# Fitting an antibody to a minor tail protein

The site on this minor tail protein poses a problem of mixed chemistry. Its strands and loops interleave serines, threonines and aspartates with small hydrocarbon patches, so a binder must cover nonpolar surface without stranding polar groups.

The target sequence is: MAVTAGIYPKMFESALLEEIKLDTDTVKVMLCTSASNAYSGRNTVKYKADVTNEVTGTGYTAGGVTLSGTRISSATGAVYTFDFSTDPVWTTSTITARYAVFYDDTPTNKPLLVWWDFGQDEISSSGNFTLTLSASGIFTLTAS

The starting antibody Fv is: VH: QVQLQESGPGLVKPSETLSLTCTVSGSFSSNYRWHWVRQPPGKGLEGLGVISYHGSAYYNSALMSRVTISKDNSKSQVSLKMSSLTAADTAVYYCARKLSGIGMDVWGQGTTVTVSS VL: DIQMTQSPSSLSASLGDRVTISCSASQGIDNYLNWYQQKPDGTVKLLIYYTNTLYSGVPSRFSGSGSGTDYTLTISSLQPEDIATYYCQQDYNFLTTFGGGTKLEIK

Backbone model:
């Protein structure tokens, strides 16, 4: 799964203007169909409400799932890492998705963080739909 | 085809520092986290800690003052240091690879460490 | 750290028996629970991850179930090669922890 990913550029506005707190805020991930602007609008969208065509289907609740377990939100050496110890899962689901969109659920406007493009439709049929987080996390920032 | 090989001293004296190295043949990439796990004689598996690709480490809370895990990406090595050894630290020590999204899918064969005067 | 309590600590059963092993976590772990088999020679193998997903090459007689804090490993029909010690492990936190183990012997 997960073929390409990127940080929404508007995330830096949200972070640097103190809208998000990635050490404590609730972070969620939602799934979007191939018709979504999750990737095509990546340079302009800022908030969850800006993203179109969230997935529907058995086992999927609008808004997606909450990231859980142990969180990393810190720098080691020159690298800041944002990560969670668990992989998001939609159990007993029948859904088709092209994109995953990570967002901060705590602020009223729900700022966007990261997009994933699976490169093709990914399908579950009465089974688990799992997003496998990289061992490098949801995103990293390298200071240089 | 991935193999993990633990190496280090088999016998160590109390109060000394244990140094073990896990050498990885095969893929050593950002898809993996690296664990150290030990098993005292006749007892169960005890996780010691984990290190991520970027160097963040988490340790068993009972041992965190004495344990350090590090890695050297250029040598495909993961290292364990444990200070202030006692006889209670006698165990087989394993390194294990965790594959993202799955679990500890590759284990080393283990190395026996005896702490004795 | 999340404490994992496993029962029974040992178990003796006949070939063909259905065997169950229980695992309990000190807090909810949202199905991030794995099972491992350790053969008498010390070799450790992953059996099941995320409560009920069989790892590649694991026989279908192995299955897992559970939720929240309580999880179960089942062997539907015990085979001679299943002589081993079985461990549960929470995978909810980066620092993973194991249950105390269940030694399985065949009568």
């Amino acid at each position: 799964m997960a073929v390409t990913a990127g940080i929404y550029p508007k995330m830096f506005e949200s972070a640097l203007l103190e809208e998000i707190k990635l050490d404590t805020d609730t972070v969620k991930v939602m799934l979007c169909t191939s018709a979504s602007n999750a990737y095509s609008g990546r340079n302009t969208v800022k908030y969850k409400a800006d993203v179109t065509n969230e997935v529907t289907g058995t086992g999927y609740t609008a808004g997606g799932v909450t990231l859980s377990g142990t969180r990393i939100s810190s720098a080691t050496g020159a690298v800041y890492t944002f990560d969670f110890s668990t992989d998001p899962v939609w159990t007993t689901s029948t859904i088709t998705a092209r994109y995953a969109v990570f967002y901060d659920d705590t602020p009223t406007n729900k700022p966007l963080l990261v997009w994933w493009d699976f490169g093709q439709d990914e399908i579950s049929s009465s089974g688990n739909f799992t997003l496998t987080l990289s061992a490098s996390g949801i995103f990293t920032l390298t200071a240089s | 085809q991935v193999q993990l090989q633990e190496s280090g001293p088999g016998l160590v004296k109390p109060s000394e520092t244990l140094s073990l190295t896990c050498t990885v043949s095969g893929s050593f990439s950002s898809n993996y986290r690296w664990h150290w796990v030990r098993q005292p004689p006749g007892k169960g598996l005890e996780g010691l800690g984990v290190i991520s690709y970027h160097g963040s480490a988490y340790y068993n809370s009972a041992l965190m003052s004495r344990v350090t895990i590090s890695k050297d990406n250029s040598k495909s090595q993961v290292s364990l240091k444990m200070s202030s050894l006692t006889a209670a630290d006698t165990a087989v020590y394993y390194c294990a690879r965790k594959l993202s999204g799955i679990g500890m899918d590759v284990w080393g064969q283990g190395t026996t460490v005896t702490v004795s005067s | 750290d999340i404490q994992m309590t496993q029962s029974p600590s040992s178990l003796s059963a006949s070939l063909g028996d259905r065997v169950t092993i229980s695992c309990s976590a000190s807090q909810g772990i949202d199905n991030y629970l794995n099972w491992y088999q350790q053969k008498p020679d010390g070799t450790v193998k992953l059996l099941i991850y995320y409560t009920n997903t069989l790892y590649s090459g694991v026989p279908s007689r192995f299955s897992g179930s559970g939720s929240g804090t309580d999880y179960t490993l089942t062997i539907s029909s015990l085979q001679p090669e299943d002589i081993a010690t079985y461990y549960c492990q929470q995978d909810y936190n980066f620092l993973t922890t194991f249950g105390g183990g269940t030694k399985l012997e065949i009568k």

HC and LC mark the binder's heavy and light chains, each numbered sequentially, and target residues are labelled as such. All structures and binding changes here are computed predictions, not measurements. Each mutant is compared with the parent sequence, the best design up to that point.

## 1. HC R33L

How would HC R33L change engagement with the target? It weakens predicted engagement sharply, leaving no reliable pose. In CDR-H1, the arginine forms a salt bridge with target D83, rests against target A135 and hydrogen-bonds to its backbone. Leucine can make neither polar interaction, which probably explains the loss.

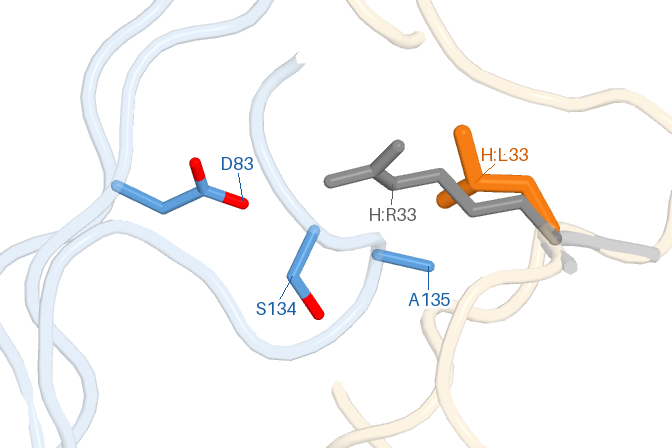
HC R33L is overlaid on the parent pose near target D83, S134 and A135, with the old side chain gray, the new one orange and target residues blue. These views use one predicted model apiece and draw its polar contacts as dashes; some don't hold up in repeat predictions, and the text doesn't count them.

## 2. LC F94Q

Does LC F94Q retain, exceed or fall short of the parent's binding? It is predicted to fall far short, with uncertain placement. This CDR-L3 phenylalanine nestles among target T70, I72, D83, F84 and S85. Polar, flexible glutamine seems a poor substitute for its broad nonpolar face.

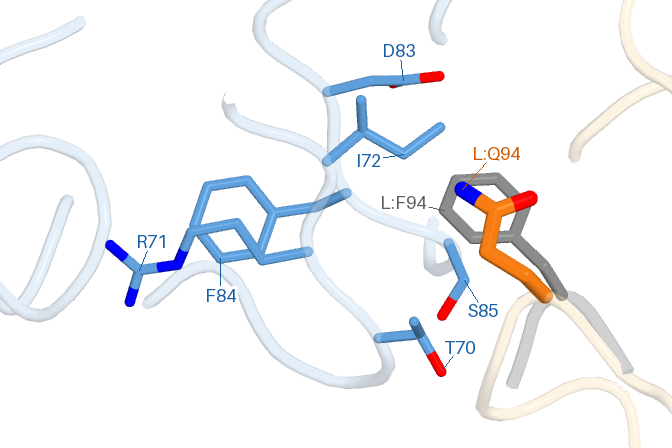
LC F94Q is overlaid on the parent pose beside target T70, I72 and D83–S85.

## 3. HC K98T

Can HC K98T be made without losing binding? No, predicted binding drops steeply, and no dependable pose emerges. The CDR-H3 lysine only grazes target S85, so contacts explain little. It may support the loop or complement the nearby acidic surface.

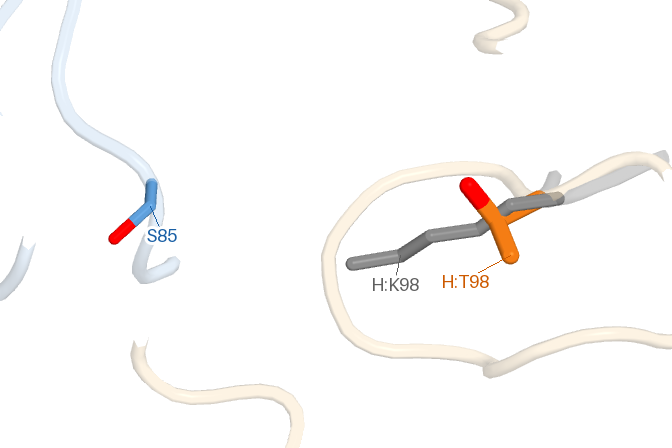
HC K98T is overlaid on the parent pose near target S85.

## 4. LC Y50W + LC N93D

What do LC Y50W + LC N93D do to engagement? They greatly weaken it in the prediction, and the pose becomes doubtful. LC Y50, in CDR-L2, lies against target V89, while LC N93 hydrogen-bonds to target T70. Either the larger ring or the new negative charge could be responsible.

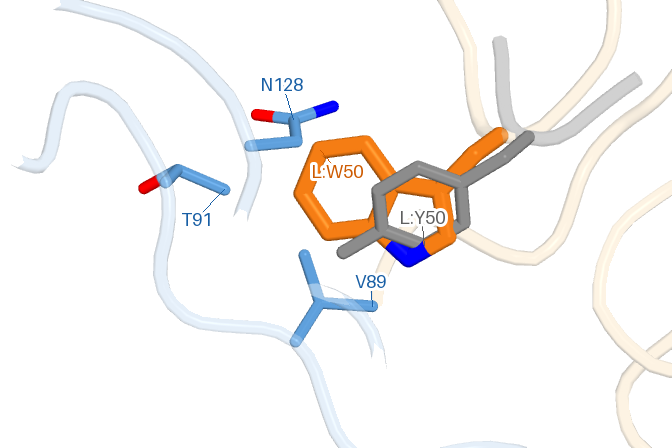
LC Y50W is shown with target V89, T91 and N128.

## 5. HC Y32F

How does HC Y32F compare with the parent's binding? Predicted binding stays about the same. Either CDR-H1 ring merely brushes target A135, so the hydroxyl appears dispensable. HC H54 gains contact with target T81, and LC Y50 with target N128, without clear benefit. The parent sequence stays.

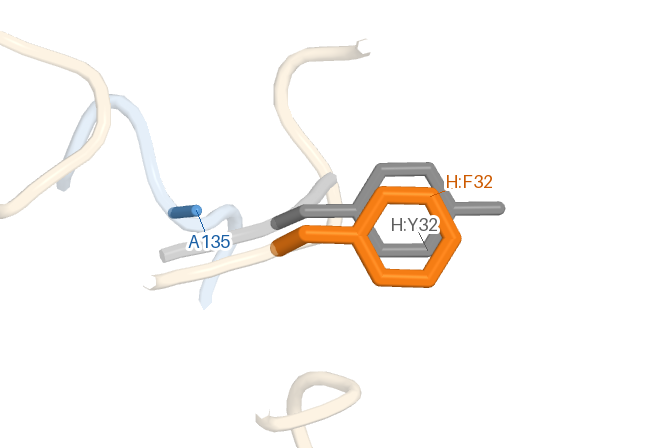
HC Y32F is shown with target A135.

## 6. LC Y50R

Is LC Y50R safe for binding? No, a large drop is predicted, with no trustworthy pose. The replacement exchanges a ring for a long, charged chain beside target V89, whose hydrocarbon surface probably suits the ring better.

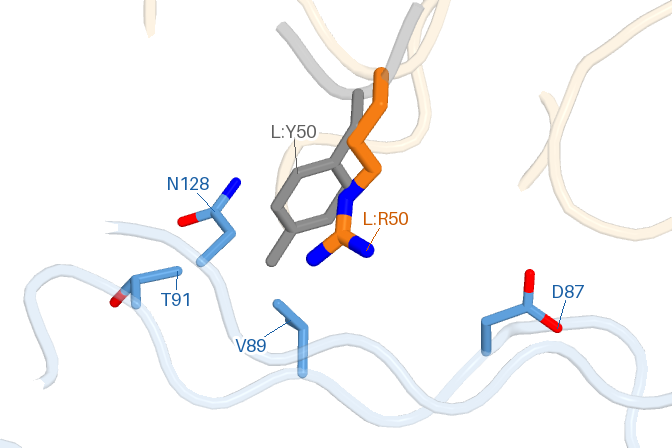
LC Y50R is shown with target D87, V89, T91 and N128.

## 7. HC G101Y + LC Y92Q

How would HC G101Y + LC Y92Q alter engagement? Modelled engagement becomes much weaker, and placement is unresolved. The backbone of HC G101 hydrogen-bonds to target D87. LC Y92 covers target S68, G69 and T86, with hydrogen bonds to target G69 and S85. Crowding in CDR-H3, losing the CDR-L3 ring, or both could be the cause.

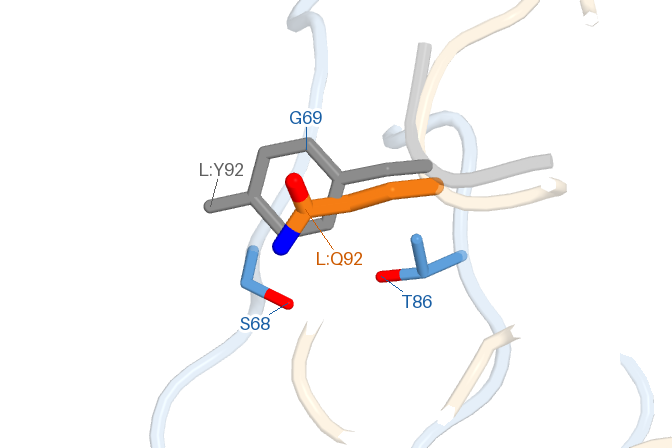
LC Y92Q is shown with target S68, G69 and T86.

## 8. HC Y53E + LC F94H

Does HC Y53E + LC F94H match, beat or trail the parent? It trails far behind in predicted binding, without a credible pose. HC Y53, in CDR-H2, only skims target A135 and S136. Histidine keeps a ring at LC 94 but is smaller and more polar, which may hurt beside target I72. The added glutamate could also contribute.

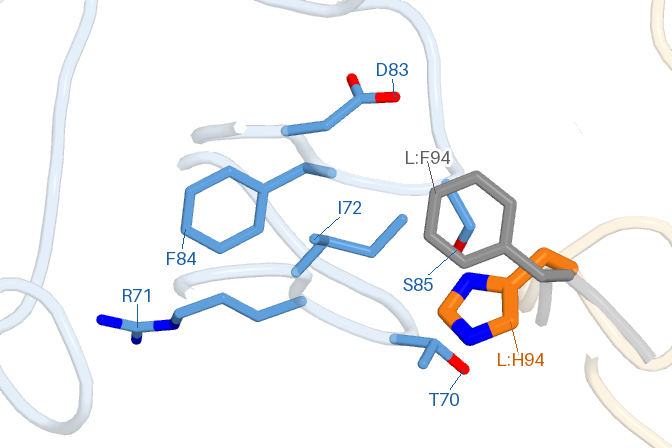
LC F94H is overlaid on the parent pose beside target T70, I72 and D83–S85.

## 9. HC N31F + LC F94M

Can HC N31F + LC F94M go in without costing binding? No, binding is expected to fall heavily, and the pose is unreliable. HC N31 has only marginal contact with target A135. Methionine keeps LC 94 nonpolar but lacks a flat face, so shape may matter there, although the new CDR-H1 bulk confounds that reading.

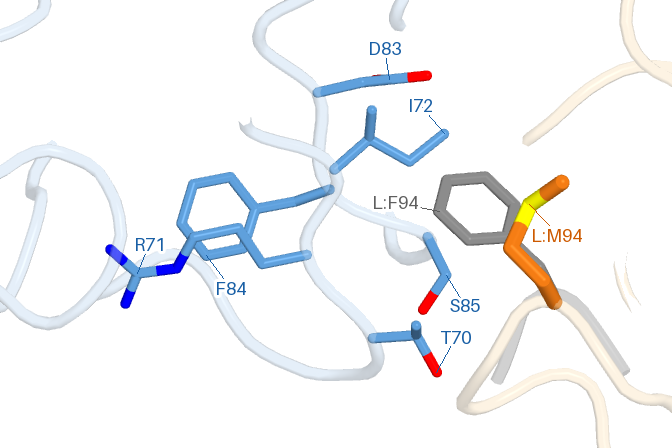
LC F94M is overlaid on the parent pose beside target T70, I72 and D83–S85.

## 10. HC L99T + LC Y50F

What happens to engagement with HC L99T + LC Y50F? It is predicted to strengthen, and this mutant becomes the parent sequence. LC F50 keeps the contact with target V89 and also reaches target T91 and N128, perhaps settling closer without the hydroxyl. Neither residue at HC 99 steadily touches the target, but an effect on CDR-H3 shape is possible, so neither replacement earns sole credit.

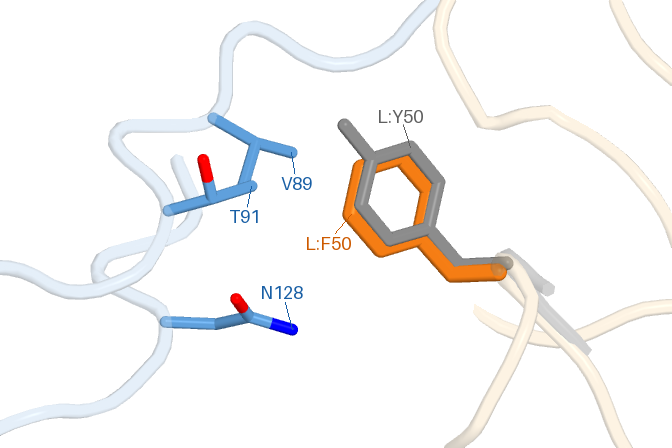
LC Y50F is shown with target V89, T91 and N128.

## 11. HC S56P

Does HC S56P retain, exceed or fall short of the parent's binding? It exceeds it in the prediction and is carried forward. The CDR-H2 serine scarcely reaches target I72 and T76, whereas proline sits against target I72 and may also stiffen the loop. Elsewhere, HC S100 gains a hydrogen bond to the target A135 backbone, and LC F50 loses contact with target N128.

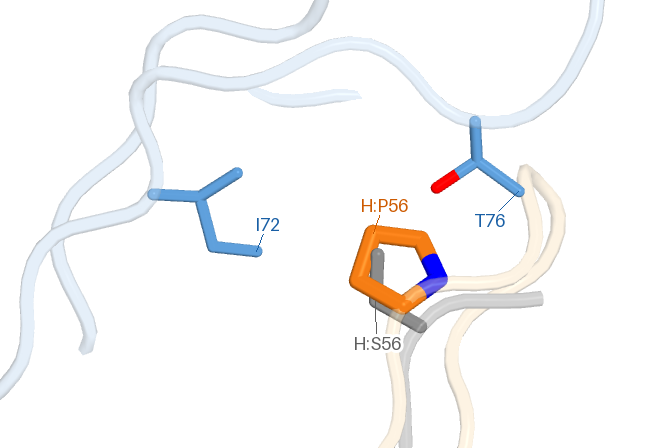
HC S56P is shown with target I72 and T76.

## 12. HC P56M + LC Y92T

Are HC P56M + LC Y92T safe to introduce? No, predicted binding drops sharply. Methionine still meets target I72. Threonine keeps its backbone hydrogen bond to target S85 but uncovers target S68, G69 and T86. LC F50 regains target N128, while HC H54 loses target V79 and S136, and HC Y58 loses target T70. The lost ring and a looser CDR-H2 are both plausible causes.

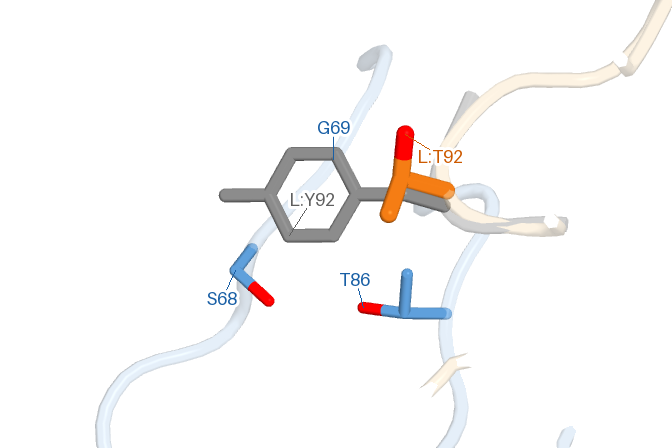
LC Y92T is shown with target S68, G69 and T86.

## 13. LC Y92W

How would LC Y92W change engagement? It weakens modelled engagement. Tryptophan covers the same target S68, G69 and T86 and keeps the backbone bond to target S85, so the contacts do not explain the decline. The larger ring may simply fit less comfortably.

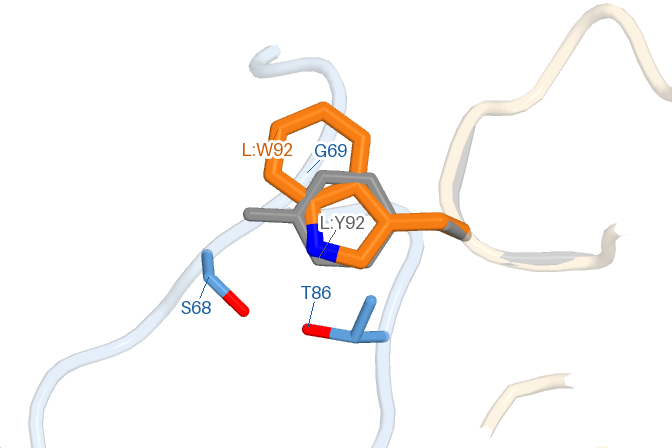
LC Y92W is shown with target S68, G69 and T86.

## 14. HC G101N + LC Y32N

Does HC G101N + LC Y32N match, beat or trail the parent? Its predicted binding trails. HC N101 turns glancing contacts with target D87 and T132 into firm ones and hydrogen-bonds to the latter. In CDR-L1, LC N32 still meets target T86 but loses the tyrosine's contact with target D87, including the hydrogen bond to its backbone. That loss, or giving up glycine's flexibility, may outweigh the gains.

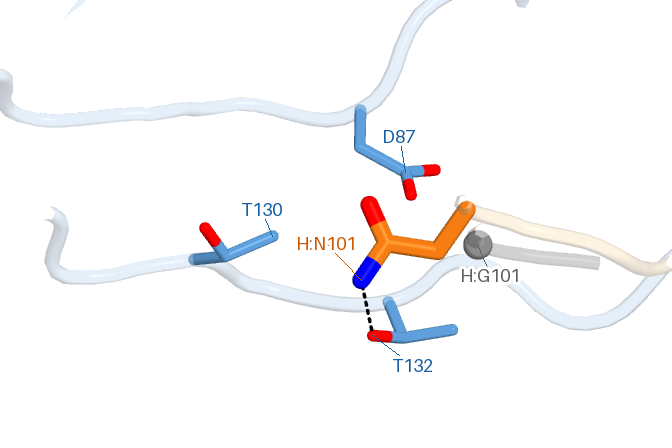
HC G101N is shown with target D87, T130 and T132.

## 15. HC Y58F

Can HC Y58F be made without losing binding? Yes, binding is expected to improve, and this mutant becomes the parent sequence. The CDR-H2 ring stays against target T70 and I72 but gives up a hydrogen bond to the target R71 backbone. That bond may not repay the cost of stripping water from the hydroxyl.

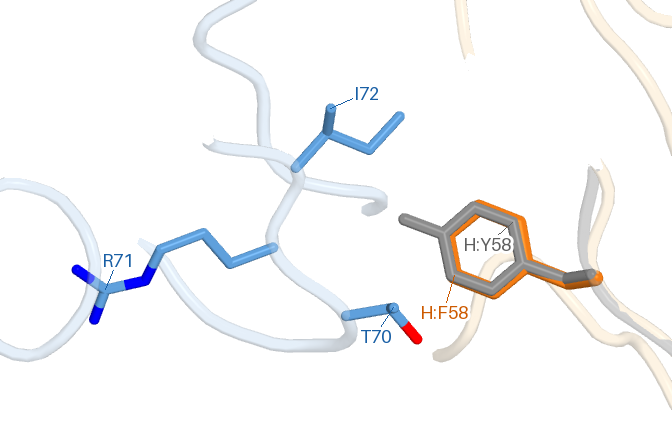
HC Y58F is shown with target T70, R71 and I72.

## 16. LC Y32F + LC F50P

What do LC Y32F + LC F50P do to engagement? They weaken it in the prediction, so the parent sequence stays. LC F32 lies against target T86 and D87 but cannot hydrogen-bond to the latter's backbone, and LC P50 loses hold of target V89 and T91. Either loss could matter, and a new bond from HC S100 to the target L133 backbone does not compensate.

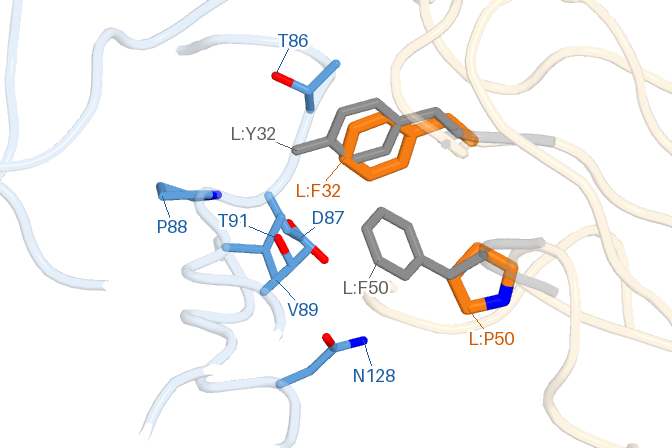
LC Y32F + LC F50P is shown with target T86–V89, T91 and N128.

## What this target wants

The best design carries HC S56P + HC Y58F + HC L99T + LC Y50F. It has a confidently modelled interface and is predicted to bind far better than the start.

Its sequence is: VH: QVQLQESGPGLVKPSETLSLTCTVSGSFSSNYRWHWVRQPPGKGLEGLGVISYHGPAFYNSALMSRVTISKDNSKSQVSLKMSSLTAADTAVYYCARKTSGIGMDVWGQGTTVTVSS VL: DIQMTQSPSSLSASLGDRVTISCSASQGIDNYLNWYQQKPDGTVKLLIYFTNTLYSGVPSRFSGSGSGTDYTLTISSLQPEDIATYYCQQDYNFLTTFGGGTKLEIK

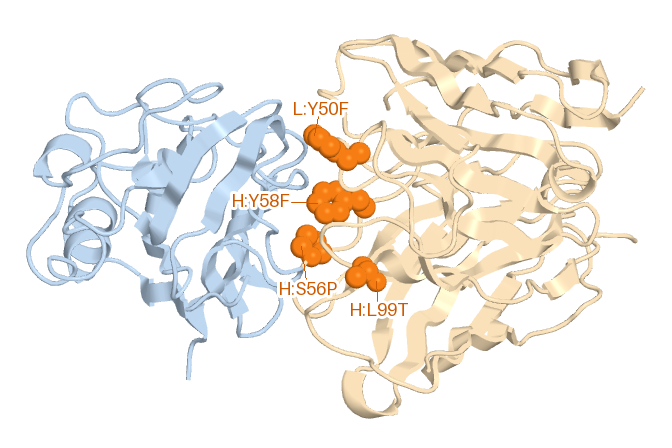
The final complex shows the target in pale blue, the binder in pale orange and side chains that differ from the start as orange spheres.

The predictions favor arginine at HC 33 to pair with target D83, and phenylalanine at LC 94 against target T70, I72 and F84. Proline at HC 56 and phenylalanine at HC 58 extend the nonpolar cover around target I72. Phenylalanine at LC 50, so far judged only alongside HC T99, appears to suit target V89 and T91.

They also favor keeping tyrosine at LC 92 over the target S68–G69 loop and, less certainly, LC Y32 and LC N93 for their hydrogen bonds to target D87 and T70. HC K98 is worth keeping despite its slight contact.

The changes to avoid, on these predictions, are removing the salt bridge, making LC 94 polar, putting arginine at LC 50 and enlarging LC 92. Side chains at HC 101 fare poorly too, though only in paired replacements. Here, a well-fitted ring can count for more than an extra hydrogen bond.